The target is the UPF0102 protein BDI_2565 of Parabacteroides distasonis: MARQNDMGREGESEARAYLVKHGYNVLHTNWHWHHYELDIIAVKEDELIVVEVKTRSEDFLLSPEDAVDTKKIRRIVAAADAYVRYFNIDLPVRFDIVTLIKKETGFLIDHIEDAFYAPCR

The starting binder is a nanobody (VHH): ELQLVESGGGLVQAGGSLTVSCAASGFTFSEFDMGWSRQAPGKERELVAMIFVDGFTDYADTVEGRFTISRDNAKNTLYLQMNSLKPEDTAMYYCVADREERGPRRTVVYRYWGQGTQVTVSG

Backbone model:
């Protein structure tokens, strides 16, 4: 049985490194507000980018099911709104998903920009 | 076809220095982002350092200022110079190679690992 309980930290560390390489200025990782959590918050090209990090341990060809469900979207949007208000941020917000897929001899990072939108638009 | 072979690990006293290296074959070395990850017993793997094709480097906070990553594209070899070593640096050190595919709104990175070389810091 794989060490499933620690994949989240490894995944977030790898997602952070990937984002930094691609010009993202990472502001926070693992930010908490009340009952909400944001995985990674970054800035690039005058946008605030909120990144949800997902980790999987198997290969797949195509996965529309990798989309974050509606309840999770609402929680992320609410947490992002709290973040923007708390830090007085005046930037448009973009929501991305970074998926890490672990393989025996490596892994794959799959970054989807503009993966979902806030409902109030 | 892609092969990454680490070497140079060993036992070193706290405060000491050590260089590990990675010999790469089976791909165009100069076109890959390269790096080092480490895994201590019972802990998750940690990305330690990356050196990109353009020469930019990025380090984990836990090693910044003590470790230096470098590459020699003529020899297809990656290096990690580790100074001011601490017992918490004890781990298996893995060479990492990243192949990236970019689309308009989607980027995919494939990461490959070597077999690792053990670094043990006593004291």
């Amino acid at each position: 049985m794989a060490r499933q309980n620690d994949m989240g930290r490894e995944g977030e560390s790898e997602a952070r490194a990937y984002l930094v390489k691609h010009g993202y200025n990472v502001l926070h990782t693992n930010w908490h507000w009340h009952h909400y959590e944001l995985d990674i918050i970054a800035v690039k090209e005058d946008e605030l980018i909120v990144v949800e990090v997902k980790t999987r341990s198997e290969d797949f060809l195509l996965s529309p099911e990798d989309a974050v469900d509606t309840k999770k979207i609402r929680r992320i949007v609410a947490a992002a709104d709290a973040y923007v208000r708390y830090f007085n941020i005046d930037l448009p917000v973009r929501f991305d998903i970074v998926t890490l897929i672990k393989k025996e001899t490596g892994f794959l990072i799959d970054h989807i920009e503009d993966a979902f939108y806030a409902p109030c638009r | 076809e892609l092969q990454l072979v680490e070497s140079g690990g060993g036992l070193v006293q706290a405060g000491g220095s050590l260089t590990v290296s990675c010999a790469a074959s089976g791909f165009t070395f100069s076109e890959f982002d390269m790096g080092w990850s480490r895994q201590a017993p019972g802990k998750e793997r940690e990305l330690v350092a990356m050196i990109f094709v353009d020469g930019f480097t990025d380090y984990a906070d836990t090693v910044e200022g003590r470790f230096t990553i470098s590459r020699d594209n003529a020899k297809n070899t990656l290096y990690l110079q580790m100074n001011s070593l601490k017992p918490e640096d004890t781990a298996m050190y893995y060479c990492v190679a990243d192949r990236e595919e970019r689309g308009p709104r989607r980027t995919v990175v494939y990461r490959y690992w070597g077999q690792g070389t053990q670094v043990t810091v006593s004291g």

The site combines a helical face of the target, from R9 to H22, with a strand and its flanking residues, from T105 to D114. In the starting design, the nanobody's CDR3 pairs with that strand through backbone hydrogen bonds, while binder residues D33, F52 and E100 gather around K21 on the target helix. Residues are numbered sequentially along each chain, not by an antibody scheme. All structures and binding outcomes described here are computational predictions rather than measurements. Each round makes a substitution in the parent, the best design up to that point, which is replaced only when a variant ranks higher.

Round 1 makes Y110->F in CDR3, removing the hydroxyl from a tyrosine that rests against target L108. The variant ranks lower than the parent. It yields no reliable pose, so contacts cannot explain why so small a change matters.

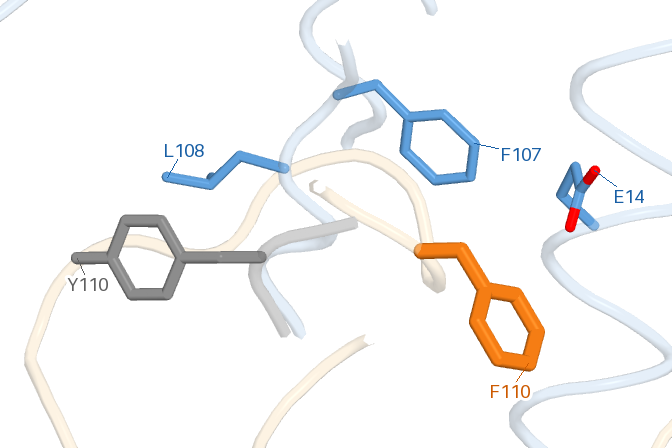
Y110->F, laid onto the parent's pose near target E14, F107 and L108, with the old side chain in gray, the new one in orange and target residues in blue. Here and below, any dashes link polar atoms that lie close in one sampled model; the text follows the consensus of the predictions, so the two can differ.

Round 2 introduces R105->I in CDR3, where the arginine forms a salt bridge with target D114 and a backbone hydrogen bond with target E113. This design scores below the parent. Its placement is uncertain, but isoleucine cannot pair with a carboxylate, and the missing charge is a plausible cause.

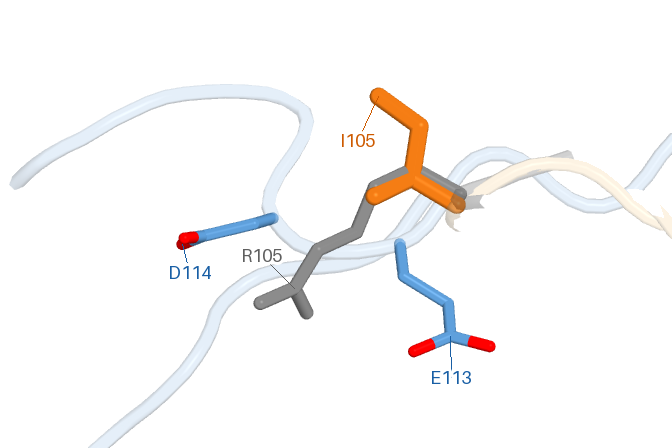
R105->I, with target E113 and D114.

In round 3, Y110->I exchanges the ring lying on target L108 for a branched aliphatic side chain. The ranking is essentially unchanged, and the parent stays. Isoleucine also lies against L108, which suggests that this contact does not require an aromatic ring.

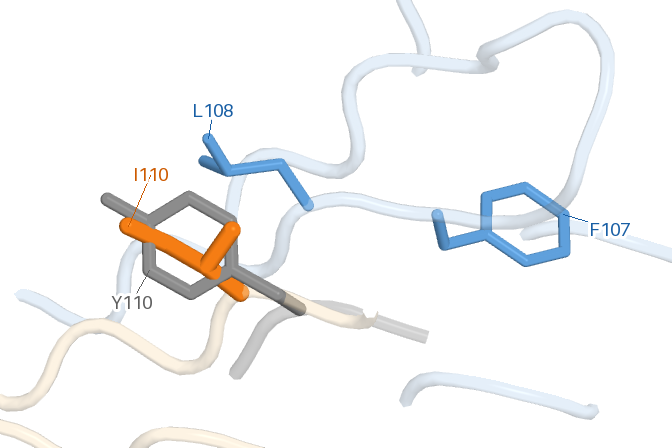
Y110->I beside target F107 and L108.

Round 4 tests E100->Y in CDR3. The glutamate forms a salt bridge with target K21, and it both touches and hydrogen-bonds to target H22. By the score, the variant is inferior. No dependable pose emerges, although a bulky neutral ring would presumably be a poor replacement for an acid beside the lysine.

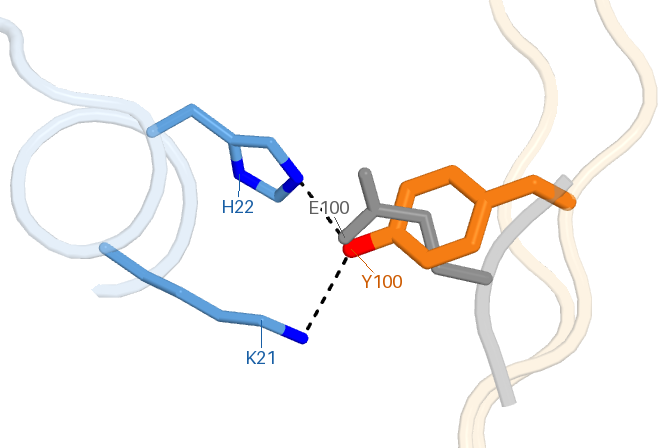
E100->Y, with target K21 and H22.

Round 5 makes Y110->H, placing a smaller, polar ring where tyrosine meets target L108. The variant ranks higher and becomes the parent. Histidine keeps the L108 contact, as isoleucine does, so that contact alone does not explain the gain. Among the rings tried, those with a polar group fare better than phenylalanine, perhaps because the position is partly exposed to water.

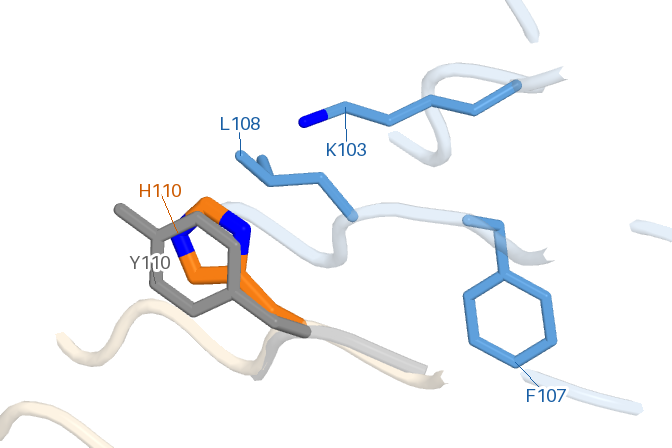
Y110->H near target K103, F107 and L108.

With H110 carried forward, round 6 applies E100->R, reversing the charge of the residue that engages target K21 and H22. The result scores below the parent. The complex cannot be modelled with confidence, but the likely cost is that attraction to K21 gives way to repulsion.

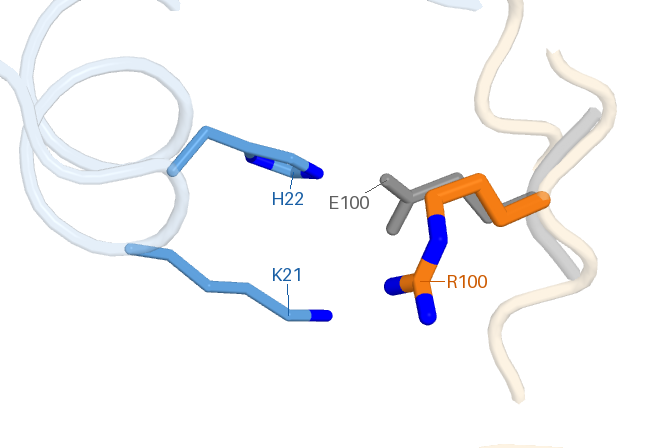
E100->R, with target K21 and H22.

Round 7 examines R111->I in CDR3. The arginine forms a salt bridge with target E14, lies against target F107 and hydrogen-bonds to its backbone. Variant and parent rank about equally, so the arginine is retained. Isoleucine preserves both interactions with F107 and also reaches target I109, and this added nonpolar contact may offset the lost salt bridge.

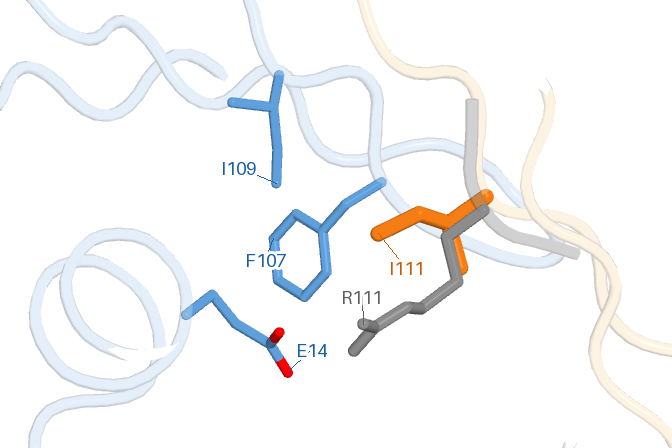
R111->I among target E14, F107 and I109.

In round 8, R105->S shortens a residue that leans on target D114, pairs with its charge and shares a backbone hydrogen bond with target E113. The variant ranks far lower. No trustworthy pose is available. Serine supplies neither the charge nor the reach of arginine, which probably matters while that side chain is engaged with the target.

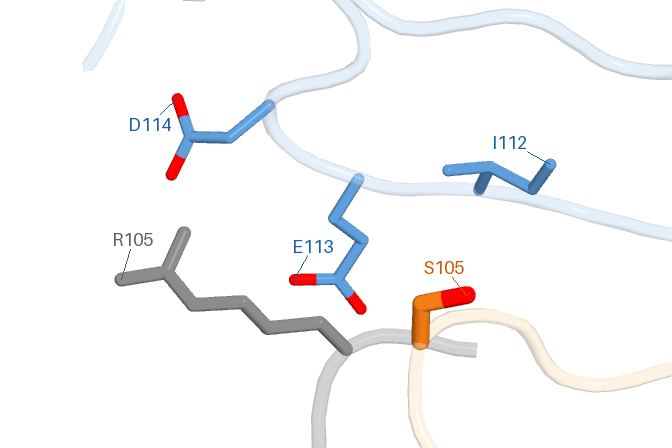
R105->S, laid onto the parent's pose, with target I112, E113 and D114.

Round 9 moves to CDR2 with D58->Y, at an aspartate that has no persistent contact with the target. The variant scores above the parent and takes its place. Tyrosine settles against target A17 and the pose shifts. Binder R45 gains a salt bridge with target E10, while binder R105 loses its hold on target D114 and binder W113 loses its backbone hydrogen bond with target T105. The small alanine presumably leaves room on the helix for a large ring, although the rearrangement may also contribute.

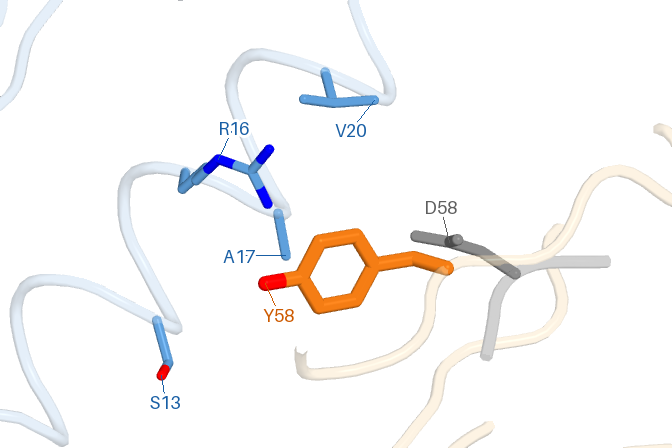
D58->Y, with target S13, R16, A17 and V20.

Round 10 makes R111->I in the parent that now carries D58->Y/Y110->H, where the arginine's contact is the salt bridge with target E14. Here the substitution is inferior by the score. Isoleucine again touches target F107 and I109 and bonds to the F107 backbone, but the pose moves. Despite some new contacts elsewhere, binder Y58 leaves target A17, and the salt bridges from binder R45 and E100 to target E10 and K21 disappear. The link to E14 may help hold the arrangement from which Y58 benefits.

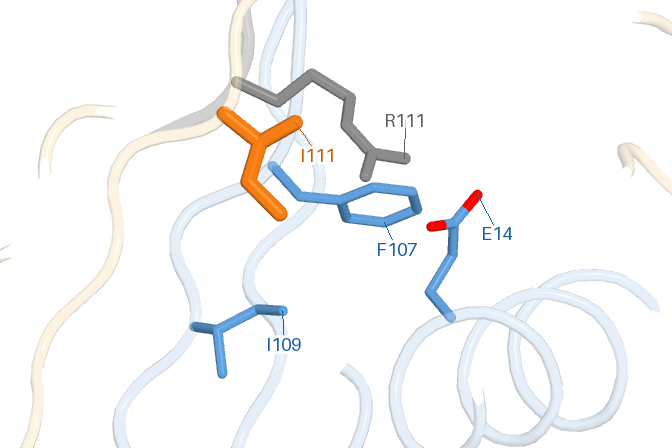
R111->I, shown with target E14, F107 and I109.

Round 11 tries F52->M in CDR2, replacing a ring that lies against target K21. The variant scores level with the parent and is not carried forward. Methionine makes the same contact, while binder D98 gains a salbridge-forming approach to K21 and binder R45 loses its pairing with target E10. Either hydrophobic side chain seems able to cover the aliphatic stem of the lysine.

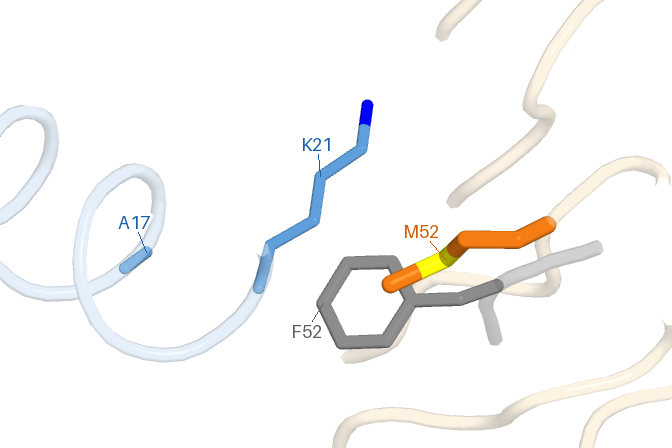
F52->M beside target A17 and K21.

Round 12 introduces R105->P at an arginine that, in this parent, only grazes target H111, I112 and E113. The rank hardly moves, and the parent stands. Proline makes a backbone hydrogen bond with E113, and binder F56 comes to rest on target V20. Removing the arginine probably costs little here because its salt bridge is already absent, unlike in rounds 2 and 8.

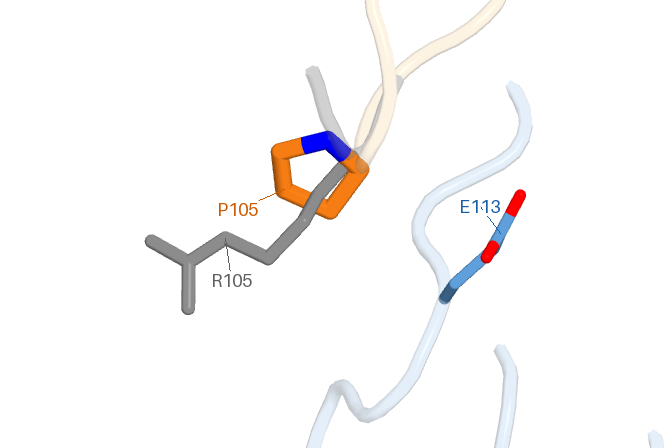
R105->P, with target E113.

In round 13, E100->D shortens by one methylene the acid that pairs with target K21 and hydrogen-bonds to target H22. The design ranks lower. Aspartate keeps both interactions, so the local contacts do not account for the decline. A shorter reach may force adjustments elsewhere, where binder R45 loses its salt bridge with target E10 even as binder R105 regains that with target D114.

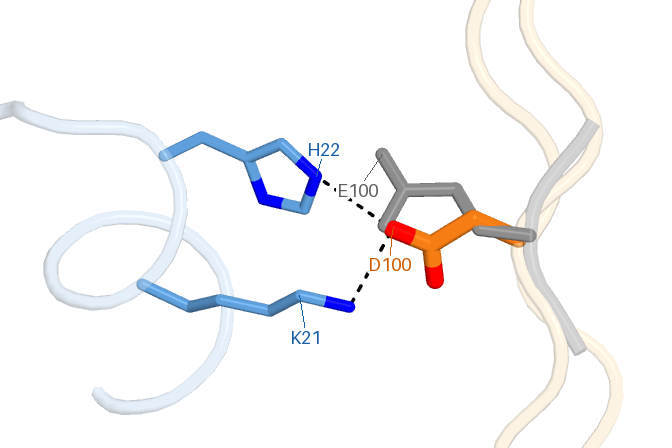
E100->D near target K21 and H22.

Round 14 enlarges a CDR3 residue with V109->F, where the valine sits against target I109. The score shows no clear difference, and valine is kept. Phenylalanine contacts target Y18, F107 and I109 and bonds to the I109 backbone. The pose shifts, however, separating binder Y58 from target A17 and breaking the salt bridge between binder E100 and target K21. The local gains appear to be cancelled by these losses.

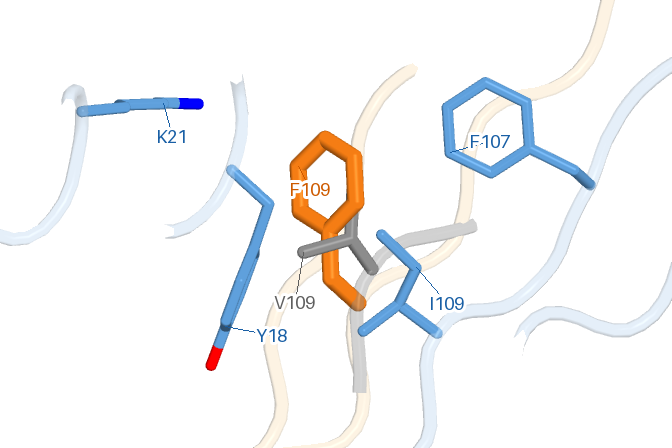
V109->F among target Y18, K21, F107 and I109.

Round 15 makes F56->I in CDR2, at a phenylalanine with no lasting target contact. The variant ranks far higher and becomes the parent. Isoleucine merely brushes target V20, too little contact to explain so large a gain. A smaller, beta-branched residue might favor a CDR2 conformation that suits the helix, but this is conjecture.

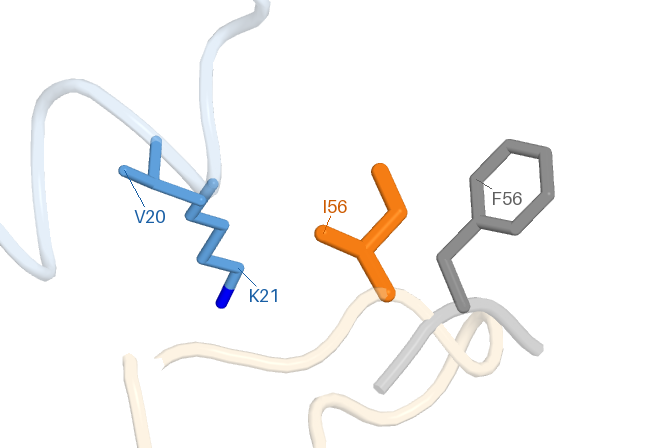
F56->I, with target V20 and K21.

Round 16 applies R105->K to this parent, in which the arginine forms a salt bridge with target D110 and lies on target I112. The variant scores below the parent. In a shifted pose, lysine instead makes a backbone hydrogen bond with target E113, and binder T107 loses its backbone bond with target I109. Positive charge alone seems insufficient, and the broad guanidinium group of arginine may be better suited to engaging D110.

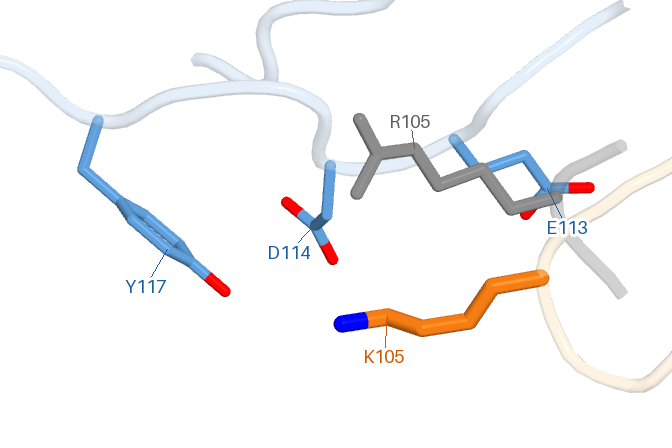
R105->K, with the parent laid onto the new pose, near target E113, D114 and Y117.

Round 17 tests D33->Y in CDR1, where the aspartate forms a salt bridge with target K21. By the score, this design is far inferior. Tyrosine still touches K21 but cannot balance its charge. The pose changes, and binder R105 and R106 lose their contacts with target D110. Binder D98 pairs with K21 without rescuing the design, which suggests that the small size or exact placement of the original acid matters as well as its charge.

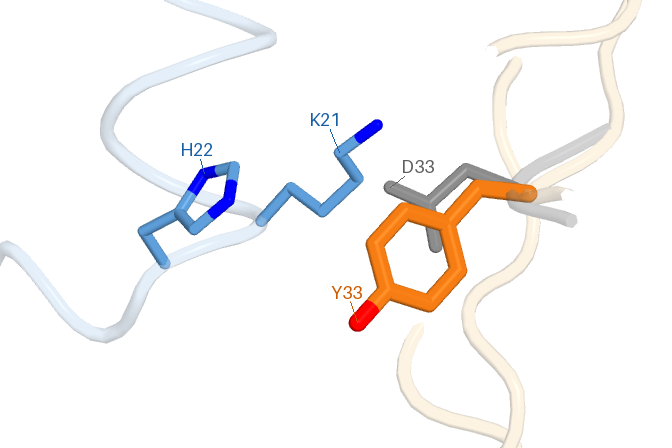
D33->Y, with the parent laid onto the new pose, beside target K21 and H22.

In round 18, T57->S removes a methyl group from a CDR2 residue at the very edge of contact with target V20. The variant ranks lower. Serine is just as marginal to V20, so the contacts offer no explanation, though the branching of threonine may help to steady the local backbone.

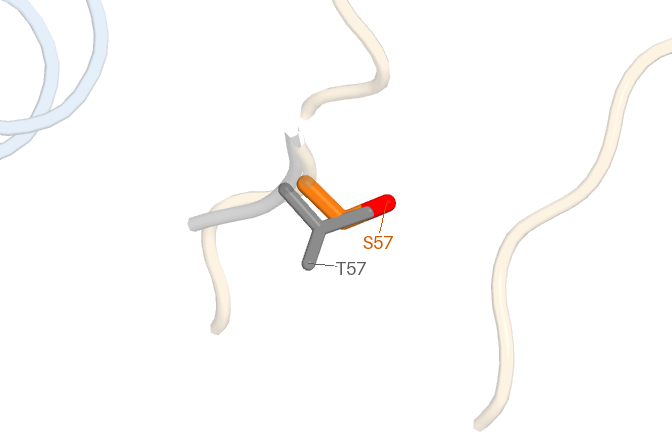
T57->S, with no target residue near enough to be drawn.

The best design overall is that of round 15, which carries F56->I/D58->Y/Y110->H and ranks far higher than the start: ELQLVESGGGLVQAGGSLTVSCAASGFTFSEFDMGWSRQAPGKERELVAMIFVDGITYYADTVEGRFTISRDNAKNTLYLQMNSLKPEDTAMYYCVADREERGPRRTVVHRYWGQGTQVTVSG

Its interface is predicted with confidence. Binder Y58 covers target R16, A17 and V20, while binder D61 and the backbone of binder Y59 also engage R16. Along CDR3, binder T107, V109 and R111 form backbone hydrogen bonds with target I109, F107 and T105, respectively.

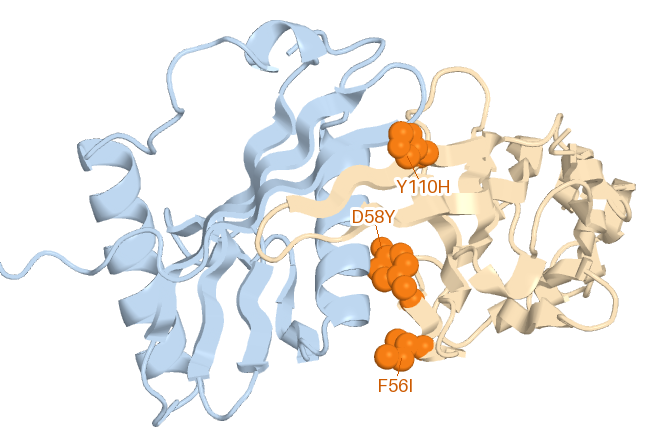
The whole final complex, with the target in pale blue, the binder in pale orange and the side chains that differ from the start as orange spheres.

Taken together, the predictions favor a binder that pairs CDR3 with the target strand while covering the neighboring helix. Around target K21, they favor aspartate at binder position 33, glutamate at 100 and a hydrophobic residue, phenylalanine or methionine, at 52. In CDR2 they prefer tyrosine at 58, over target A17, and the beta-branched isoleucine and threonine at 56 and 57, even though these two make little contact. In CDR3, histidine is the best residue tried at 110, and arginines at 105 and 111 complement target D110 and E14, although each arginine can be replaced without clear cost in one earlier parent. The changes to avoid are replacing the acids around K21 with bulky or basic residues, shortening binder E100, and exchanging binder R105 while it holds a salt bridge, even for lysine. Extra hydrophobic contact at binder positions 109 and 111 brings no predicted benefit, and it can come at the expense of contacts with the helix.